Engineer: The target is a KaiB family circadian clock protein from Nocardioides sp.: MNHDCAIEPGDQAEVSHQFRLFIAGASPRSARARNNLVRVCDDTVPGDYAIEVVDVLDQPDLAEDFSVLATPLVVRVTPLPPRRAVGDFTDLQRLAAAMDLYRLPQEESTT

The starting binder is this nanobody: QVKLQQSGGGLVQPGGSLRLSCAASESISGVNLSGWYRQAPGNQRELVATITSSGRTNYADSVKGRFTISRDNAKNTVYLQMNNLEPGDTAVYYCNLFIREDIGHFKSYWGQGTQVTVSS

In silico complex, binder last:
């Protein structure tokens, strides 16, 4: 019995990558940005990320504190140093590069 | 709803030390990442240090070797030990807990902030 993995992912799982996605309301642009970020994270750091979505309409003071000048805005909070990108992230390879993520070789998709 | 009570802070001379505490009202065993941020007047809020549930730490370059983040799960508390303080460390410090609320949902909880002033 070699390399038996008995640890289930999800419970008590530690993640190395934390992202904060700032959006403005429930718009198609906000939805695309969220979905594309999830896709990039699933492709590059599966099971090792967490995303917080912050709607600046609900939390304008927090947006000001983080100097959110445009939405959607993603911030890779960890690992340090932080990385930022603005847009709806339709170019997944560009998003992965901006977030300093290594994308596994696979076919591109549009979403 | 998690509530955070910050303590510590105050006025200190350059070279001095302070210890900040952030006590959570509920268990932090589900906390994905604990951290300290700071915000000086006119600047954006910036990450200073993080600690994971397993105790792995990360620090901003400006505080490495001087600051130490730690957590005590039994006391539901996160600490920031700040040594060899410099005037550039003057800021309001905020604790942040990044907590799993439901399957697939994560939320930040923020402390109200504590002032640290390093007089020159």
């Amino acid at each position: 019995m070699n390399h038996d993995c008995a640890i289930e992912p999800g419970d008590q799982a530690e993640v190395s990558h934390q992202f904060r996605l700032f959006i403005a309301g429930a718009s198609p642009r906000s939805a695309r940005a969220r979905n594309n970020l999830v896709r990039v994270c699933d492709d590059t750091v599966p099971g090792d990320y967490a995303i917080e979505v912050v709607d600046v309409l609900d939390q304008p003071d927090l947006a000001e504190d983080f100097s959110v000048l445009a939405t959607p805005l993603v911030v890779r909070v960890t690992p340090l140093p932080p990385r930022r990108a603005v847009g709806d992230f339709t170019d997944l390879q560009r998003l992965a590069a901006a977030m300093d993520l290594y994308r596994l070789p696979q076919e591109e998709s549009t979403t | 709803q998690v509530k955070l009570q910050q303590s510590g802070g105050g006025l200190v001379q350059p070279g001095g030390s302070l210890r900040l505490s952030c006590a959570a009202s509920e268990s932090i065993s589900g906390v994905n990442l604990s951290g300290w941020y700071r915000q000086a007047p006119g600047n954006q809020r910036e990450l200073v240090a993080t600690i994971t549930s397993s105790g792995r730490t990360n620090y901003a370059d400006s505080v490495k070797g001087r600051f130490t983040i730690s957590r005590d799960n039994a006391k539901n508390t996160v600490y920031l030990q700040m040594n060899n303080l410099e005037p550039g460390d003057t800021a309001v410090y905020y604790c942040n807990l990044f907590i799993r609320e439901d399957i697939g949902h994560f939320k930040s909880y923020w402390g109200q902030g504590t002032q640290v002033t390093v007089s020159s």

Where does it sit?

Analyst: Numbering sequentially along each chain, not by an antibody scheme, CDR3 lies against the target's strand residues Gln18, Ala50 and Glu52. CDR2 surrounds the target's loop residue Glu14, and the framework covers its helical Leu62, Asp65 and Phe66. All structures and outcomes here are computed, with no experimental confirmation.

Engineer: In the first round, where does V31I stand relative to the start?

Analyst: Level with it in predicted binding. Neither valine nor the larger isoleucine makes lasting target contact from this CDR1 position. Binder Ile103 picks up target Ile7, without evident benefit, so Val31 stays.

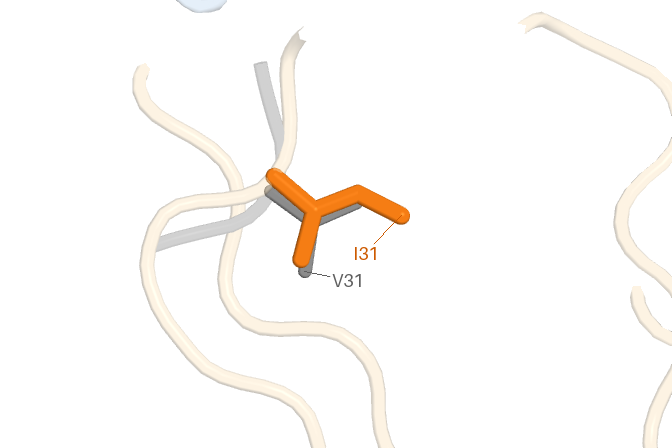
V31I, with the old side chain gray and the new orange; target residues, blue in close-ups, are too distant to appear here. Here and below, any dashes link polar atoms that lie close in one sampled model; the discussion ignores those that don't recur across predictions.

Engineer: If the binder carried T52V, F98Y and R100K, would binding get stronger?

Analyst: No, it is predicted to weaken sharply. In CDR2, Val52 still touches target Glu14 but lacks threonine's hydrogen bond to it. In CDR3, Tyr98 keeps the ring's packing and adds hydrogen bonds to the backbone of target Phe19 and Glu52, while Lys100 loses a faint contact with target Gly10. The missing hydroxyl at 52 may be costly, but no mutation is isolated.

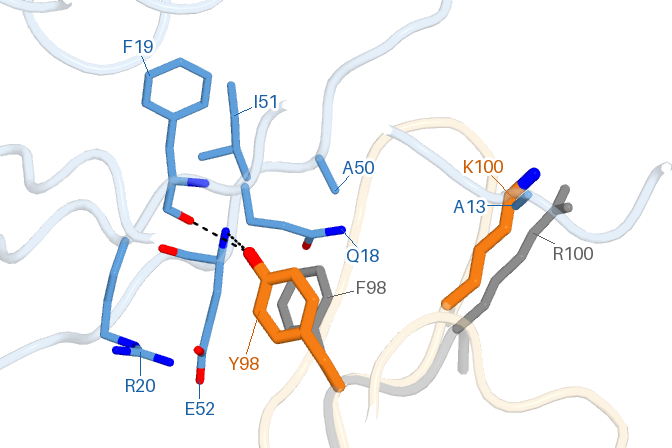
F98Y and R100K, with target residues including Gln18, Phe19, Ala50 and Glu52.

Engineer: Give me a call on S34I: keep, cut or indifferent?

Analyst: Keep; predicted binding improves, making this the best design so far. Neither residue at this CDR1 position steadily touches the target, so contacts don't explain the gain. Isoleucine might support the nanobody's own fold.

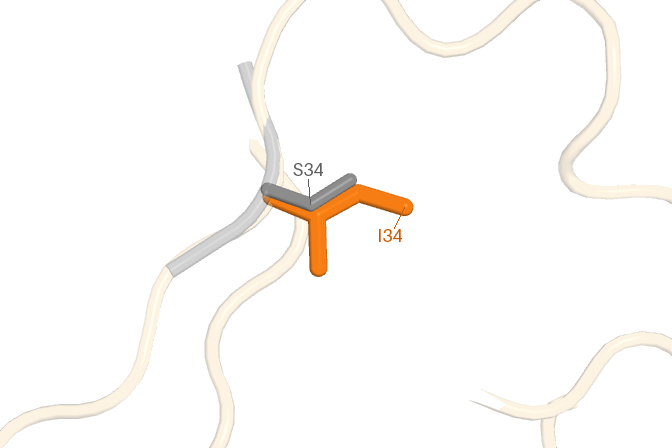
S34I, with no target residue near enough to draw.

Engineer: Is S108Y an upgrade or a downgrade?

Analyst: A large predicted downgrade. Ser108 in CDR3 hydrogen-bonds to target Glu52 through both backbone and side chain. With tyrosine, the binder cannot be placed reliably. The ring may be too bulky for that close polar fit.

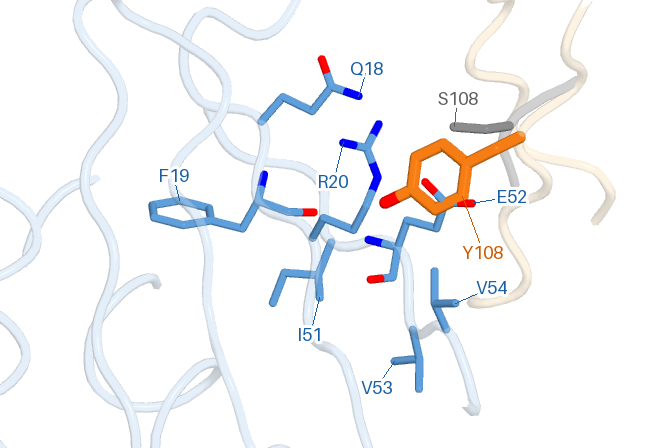
S108Y overlaid on the earlier pose, near target Gln18, Arg20 and Glu52.

Engineer: Is S54G likely to harm binding?

Analyst: No, it is predicted to be neutral, and Ser54 stays. Glycine gives up this CDR2 side chain's hydrogen bond to target Glu14 but retains the backbone one, suggesting the hydroxyl is dispensable.

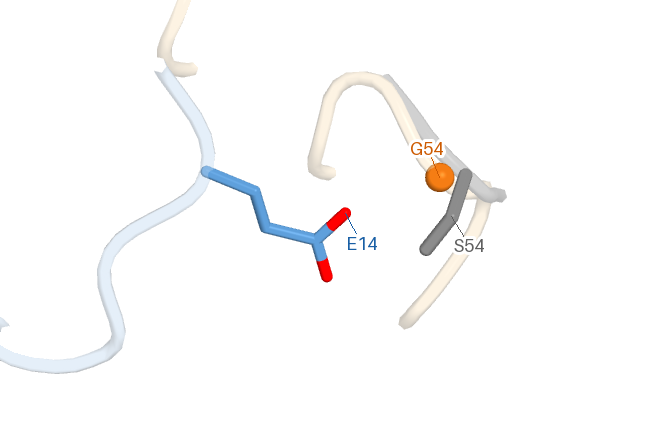
S54G beside target Glu14.

Engineer: Where does V31P with S54G and F106Y stand against the best design so far?

Analyst: Level in the predictions, so none is adopted. Binder Pro31 gains contact with target Ala13, and Gly54 again keeps only its backbone bond. In CDR3, Tyr106 reaches target Ile51 as well as the Ala50 that phenylalanine touches. Extra contact need not bring improvement.

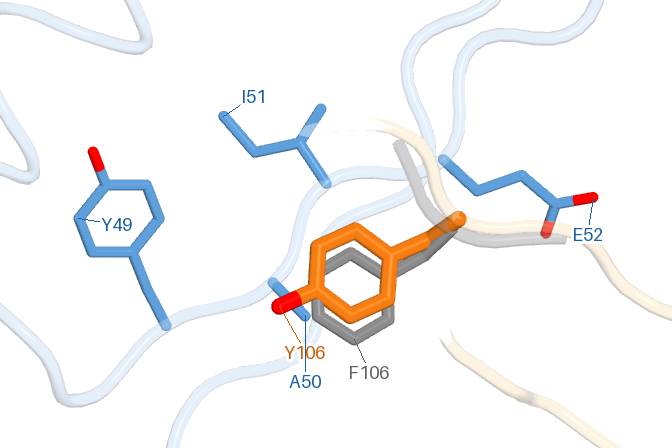
F106Y with target Tyr49, Ala50, Ile51 and Glu52.

Engineer: Would D102E strengthen binding?

Analyst: No, computed binding stays about the same. The mutation lengthens an acidic CDR3 side chain that has no settled target partner in either form. Asp102 remains.

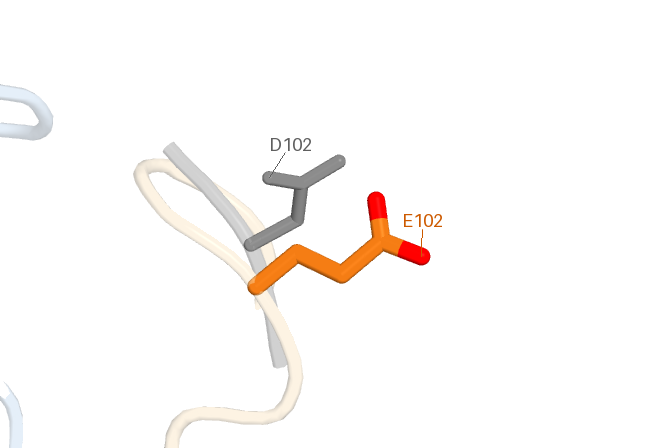
D102E, with no target residue within drawing range.

Engineer: Keep, cut or indifferent on T50F, R56S and Y59K?

Analyst: Indifferent; modelled binding is flat, and these CDR2 mutations are left behind. Phe50 rests against target Thr78 and Leu80, where threonine only grazes Thr78. Ser56 loses arginine's contact with target Glu14, already faint in this design, and position 59 skims target Leu80 either way. Small gains and losses may cancel.

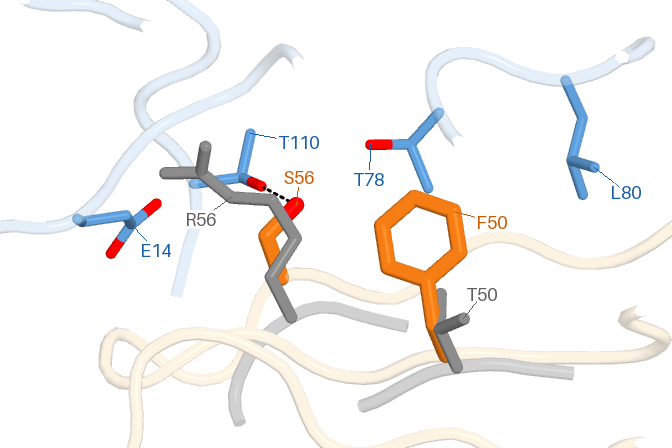
T50F and R56S, with target residues including Glu14, Thr78 and Leu80.

Engineer: Is N32R an upgrade or a downgrade?

Analyst: A predicted downgrade. Asn32 in CDR1 lightly brushes target Gln12, Ala13 and Glu14, whereas arginine hydrogen-bonds to the Ala13 backbone. That new bond doesn't explain the decline; perhaps confining a long, charged side chain costs more than it returns.

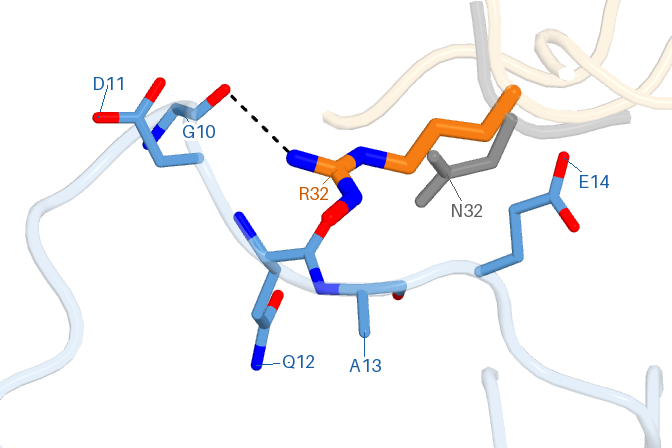
N32R beside the target stretch from Gly10 to Glu14.

Engineer: Are S54Y, R100N and S108E together likely to be harmful?

Analyst: Yes, they are expected to be very harmful. Beforehand, binder Ser54 bonds to target Glu14, Ser108 bonds to target Glu52, and Arg100 grazes target Gln12. Afterwards, the arrangement is too uncertain to read contacts. Glu108 could repel target Glu52, though the other mutations may contribute.

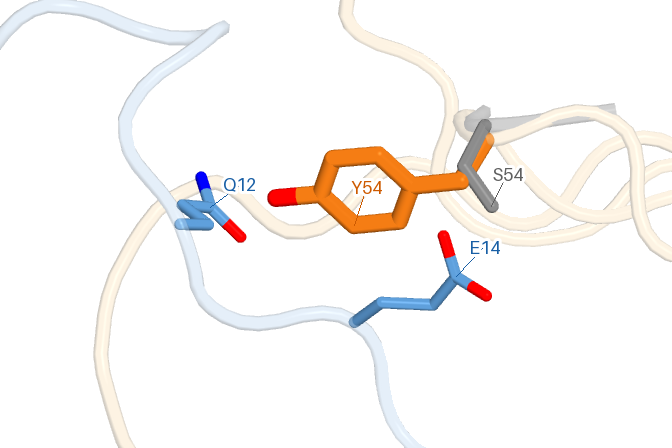
S54Y superimposed on the earlier pose, with target Gln12 and Glu14.

Engineer: Where does F98K stand against the best design so far?

Analyst: Far behind in predicted binding. Phe98 lies across target Gln18, Ala50 and Glu52, and the lysine variant has no dependable placement. A flexible, charged chain probably cannot replace a flat ring on these strands, even with a glutamate nearby.

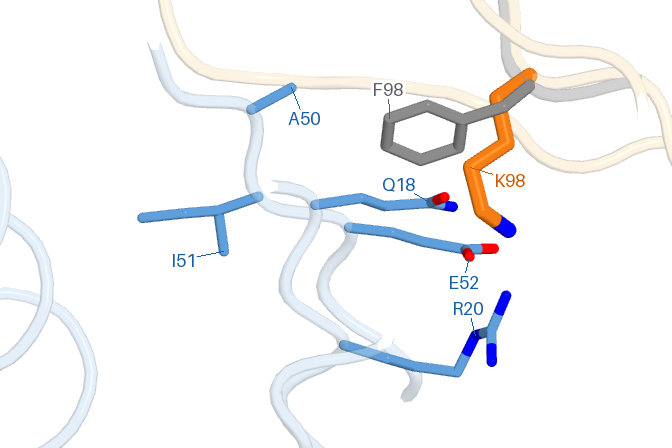
F98K laid onto the earlier pose, near target Gln18, Ala50 and Glu52.

Engineer: With S53G, S54F and S108N, would binding get stronger?

Analyst: No, it is predicted to weaken greatly. Binder Ser53 and Ser54 hydrogen-bond to target Glu14, and Ser108 to target Glu52; their replacements yield no trustworthy complex. Blame cannot be divided, but each round replacing Ser108 fares badly, which suggests that spot needs a small residue.

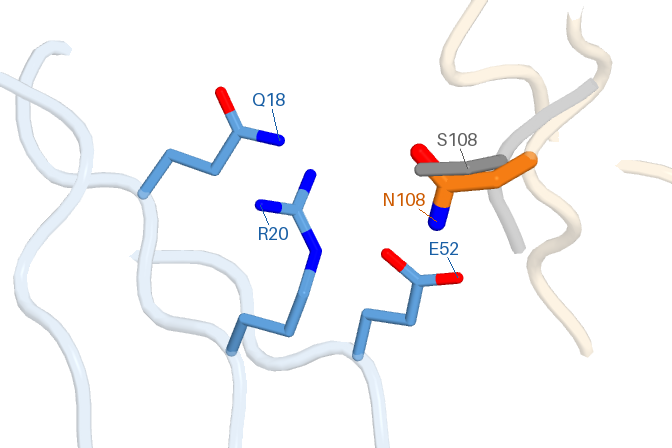
S108N placed on the earlier pose, with target Gln18, Arg20 and Glu52.

Engineer: What is your call on S54T?

Analyst: Indifferent; predicted binding is flat, so serine stays. Threonine keeps a hydrogen bond to target Glu14 and adds packing, but loses the backbone bond. Together with glycine, it suggests some freedom among small residues here.

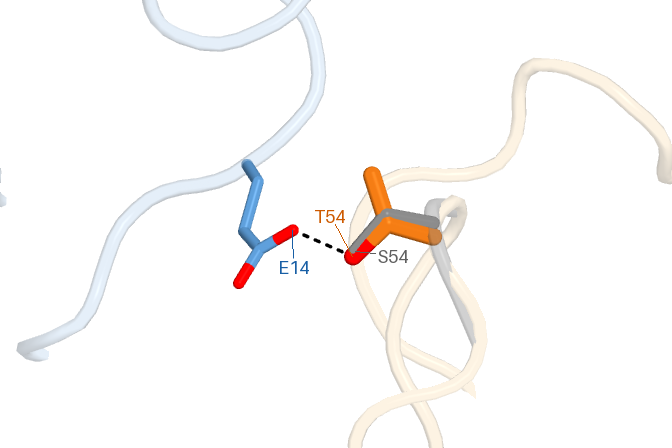
S54T next to target Glu14.

Engineer: Upgrade or downgrade for N58E?

Analyst: A predicted upgrade, carried forward with S34I. Asn58 in CDR2 has no stable target contact. Glutamate lies against target Pro79 and Leu80 and hydrogen-bonds to the Leu80 backbone. Its extra length plausibly brings the carboxylate within reach of that loop.

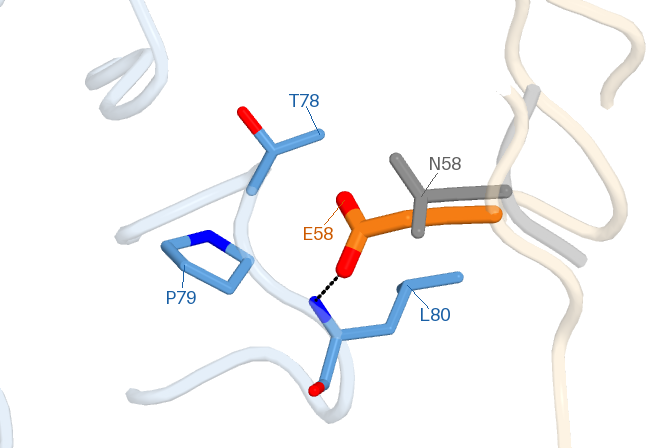
N58E with target Thr78, Pro79 and Leu80.

Engineer: Are L33I, I103G and G104I likely to harm binding?

Analyst: No, they are predicted to help, and all join the best design so far. In CDR1, Ile33 touches target Gln18 as leucine does. In CDR3, Gly103 gives up contact with target Ile7, while Ile104 nestles against target Val38 and Tyr49, where glycine only brushes Ile51. Binder Ile104 and Phe106 both gain backbone-to-backbone hydrogen bonds with target Ile51, and binder Arg56 bonds to target Ser16. Shifting the hydrophobic side chain along may let CDR3 pair with the target strand, but credit belongs to the set.

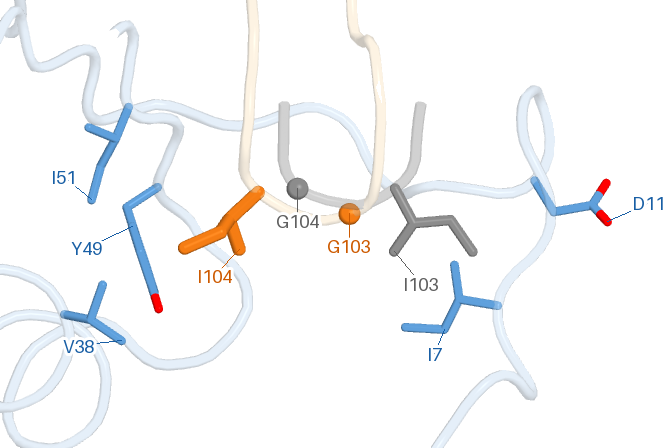
G104I and I103G, with target residues including Ile7, Val38, Tyr49 and Ile51.

Engineer: Where does I33Y with E58V and F106I stand against that design?

Analyst: Far behind, by prediction. Binder Tyr33 still meets target Gln18. Val58 touches target Leu80 but loses the hydrogen bond and the Pro79 contact. Ile106 retains its backbone bond and spreads from target Ala50 onto Ile51 and Glu52. Meanwhile, binder Phe98 leaves target Ala50 and Glu52 for Arg20, and binder Arg56 loses its bond to target Ser16. Both the lost bonds and the shifted ring could matter.

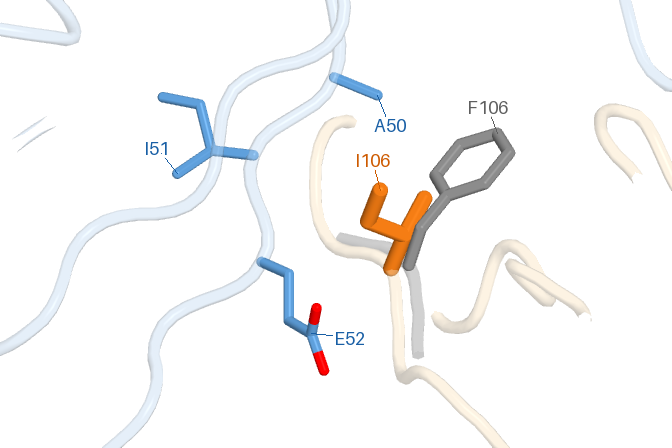
F106I with target Ala50, Ile51 and Glu52.

Engineer: Which design is best overall?

Analyst: The one carrying L33I, S34I, N58E, I103G and G104I. It has a confidently modelled interface and is predicted to bind far better than the start: QVKLQQSGGGLVQPGGSLRLSCAASESISGVNIIGWYRQAPGNQRELVATITSSGRTEYADSVKGRFTISRDNAKNTVYLQMNNLEPGDTAVYYCNLFIREDGIHFKSYWGQGTQVTVSS

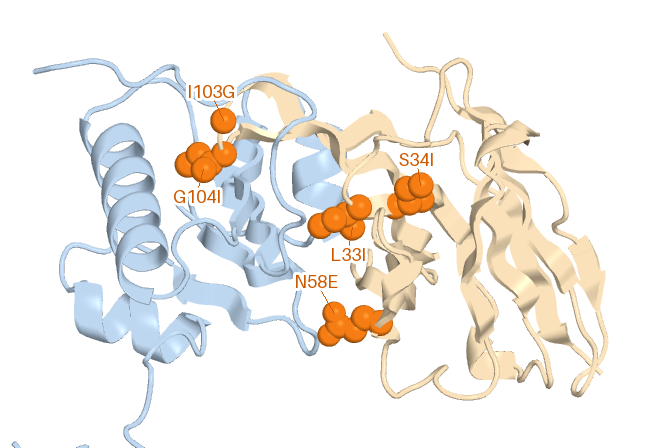
The final complex, with the target pale blue, the binder pale orange and side chains that differ from the start as orange spheres.

Engineer: What does this target want from a binder?

Analyst: Along its strands, the predictions favor phenylalanine at binder position 98, a small serine at 108 facing target Glu52, and CDR3 backbone pairing with target Ile51. That pairing appears with hydrophobic Ile104, introduced alongside Gly103 and Ile33.

At the target's loops, they favor small hydrogen-bonding residues at binder positions 52 to 54 around target Glu14, and glutamate at 58 reaching target Leu80. Binder Ile34 helps without steady contact. Framework Tyr37, Gln44, Arg45 and Trp110 supply packing and a salt bridge around target Asp65 and Phe66, though no round tests them.

The predictions argue against lysine at binder position 98, tyrosine at 108 and arginine at 32. They also disfavor combinations that replace binder Thr52, Glu58 or Ser108, whose side chains all hydrogen-bond to the target.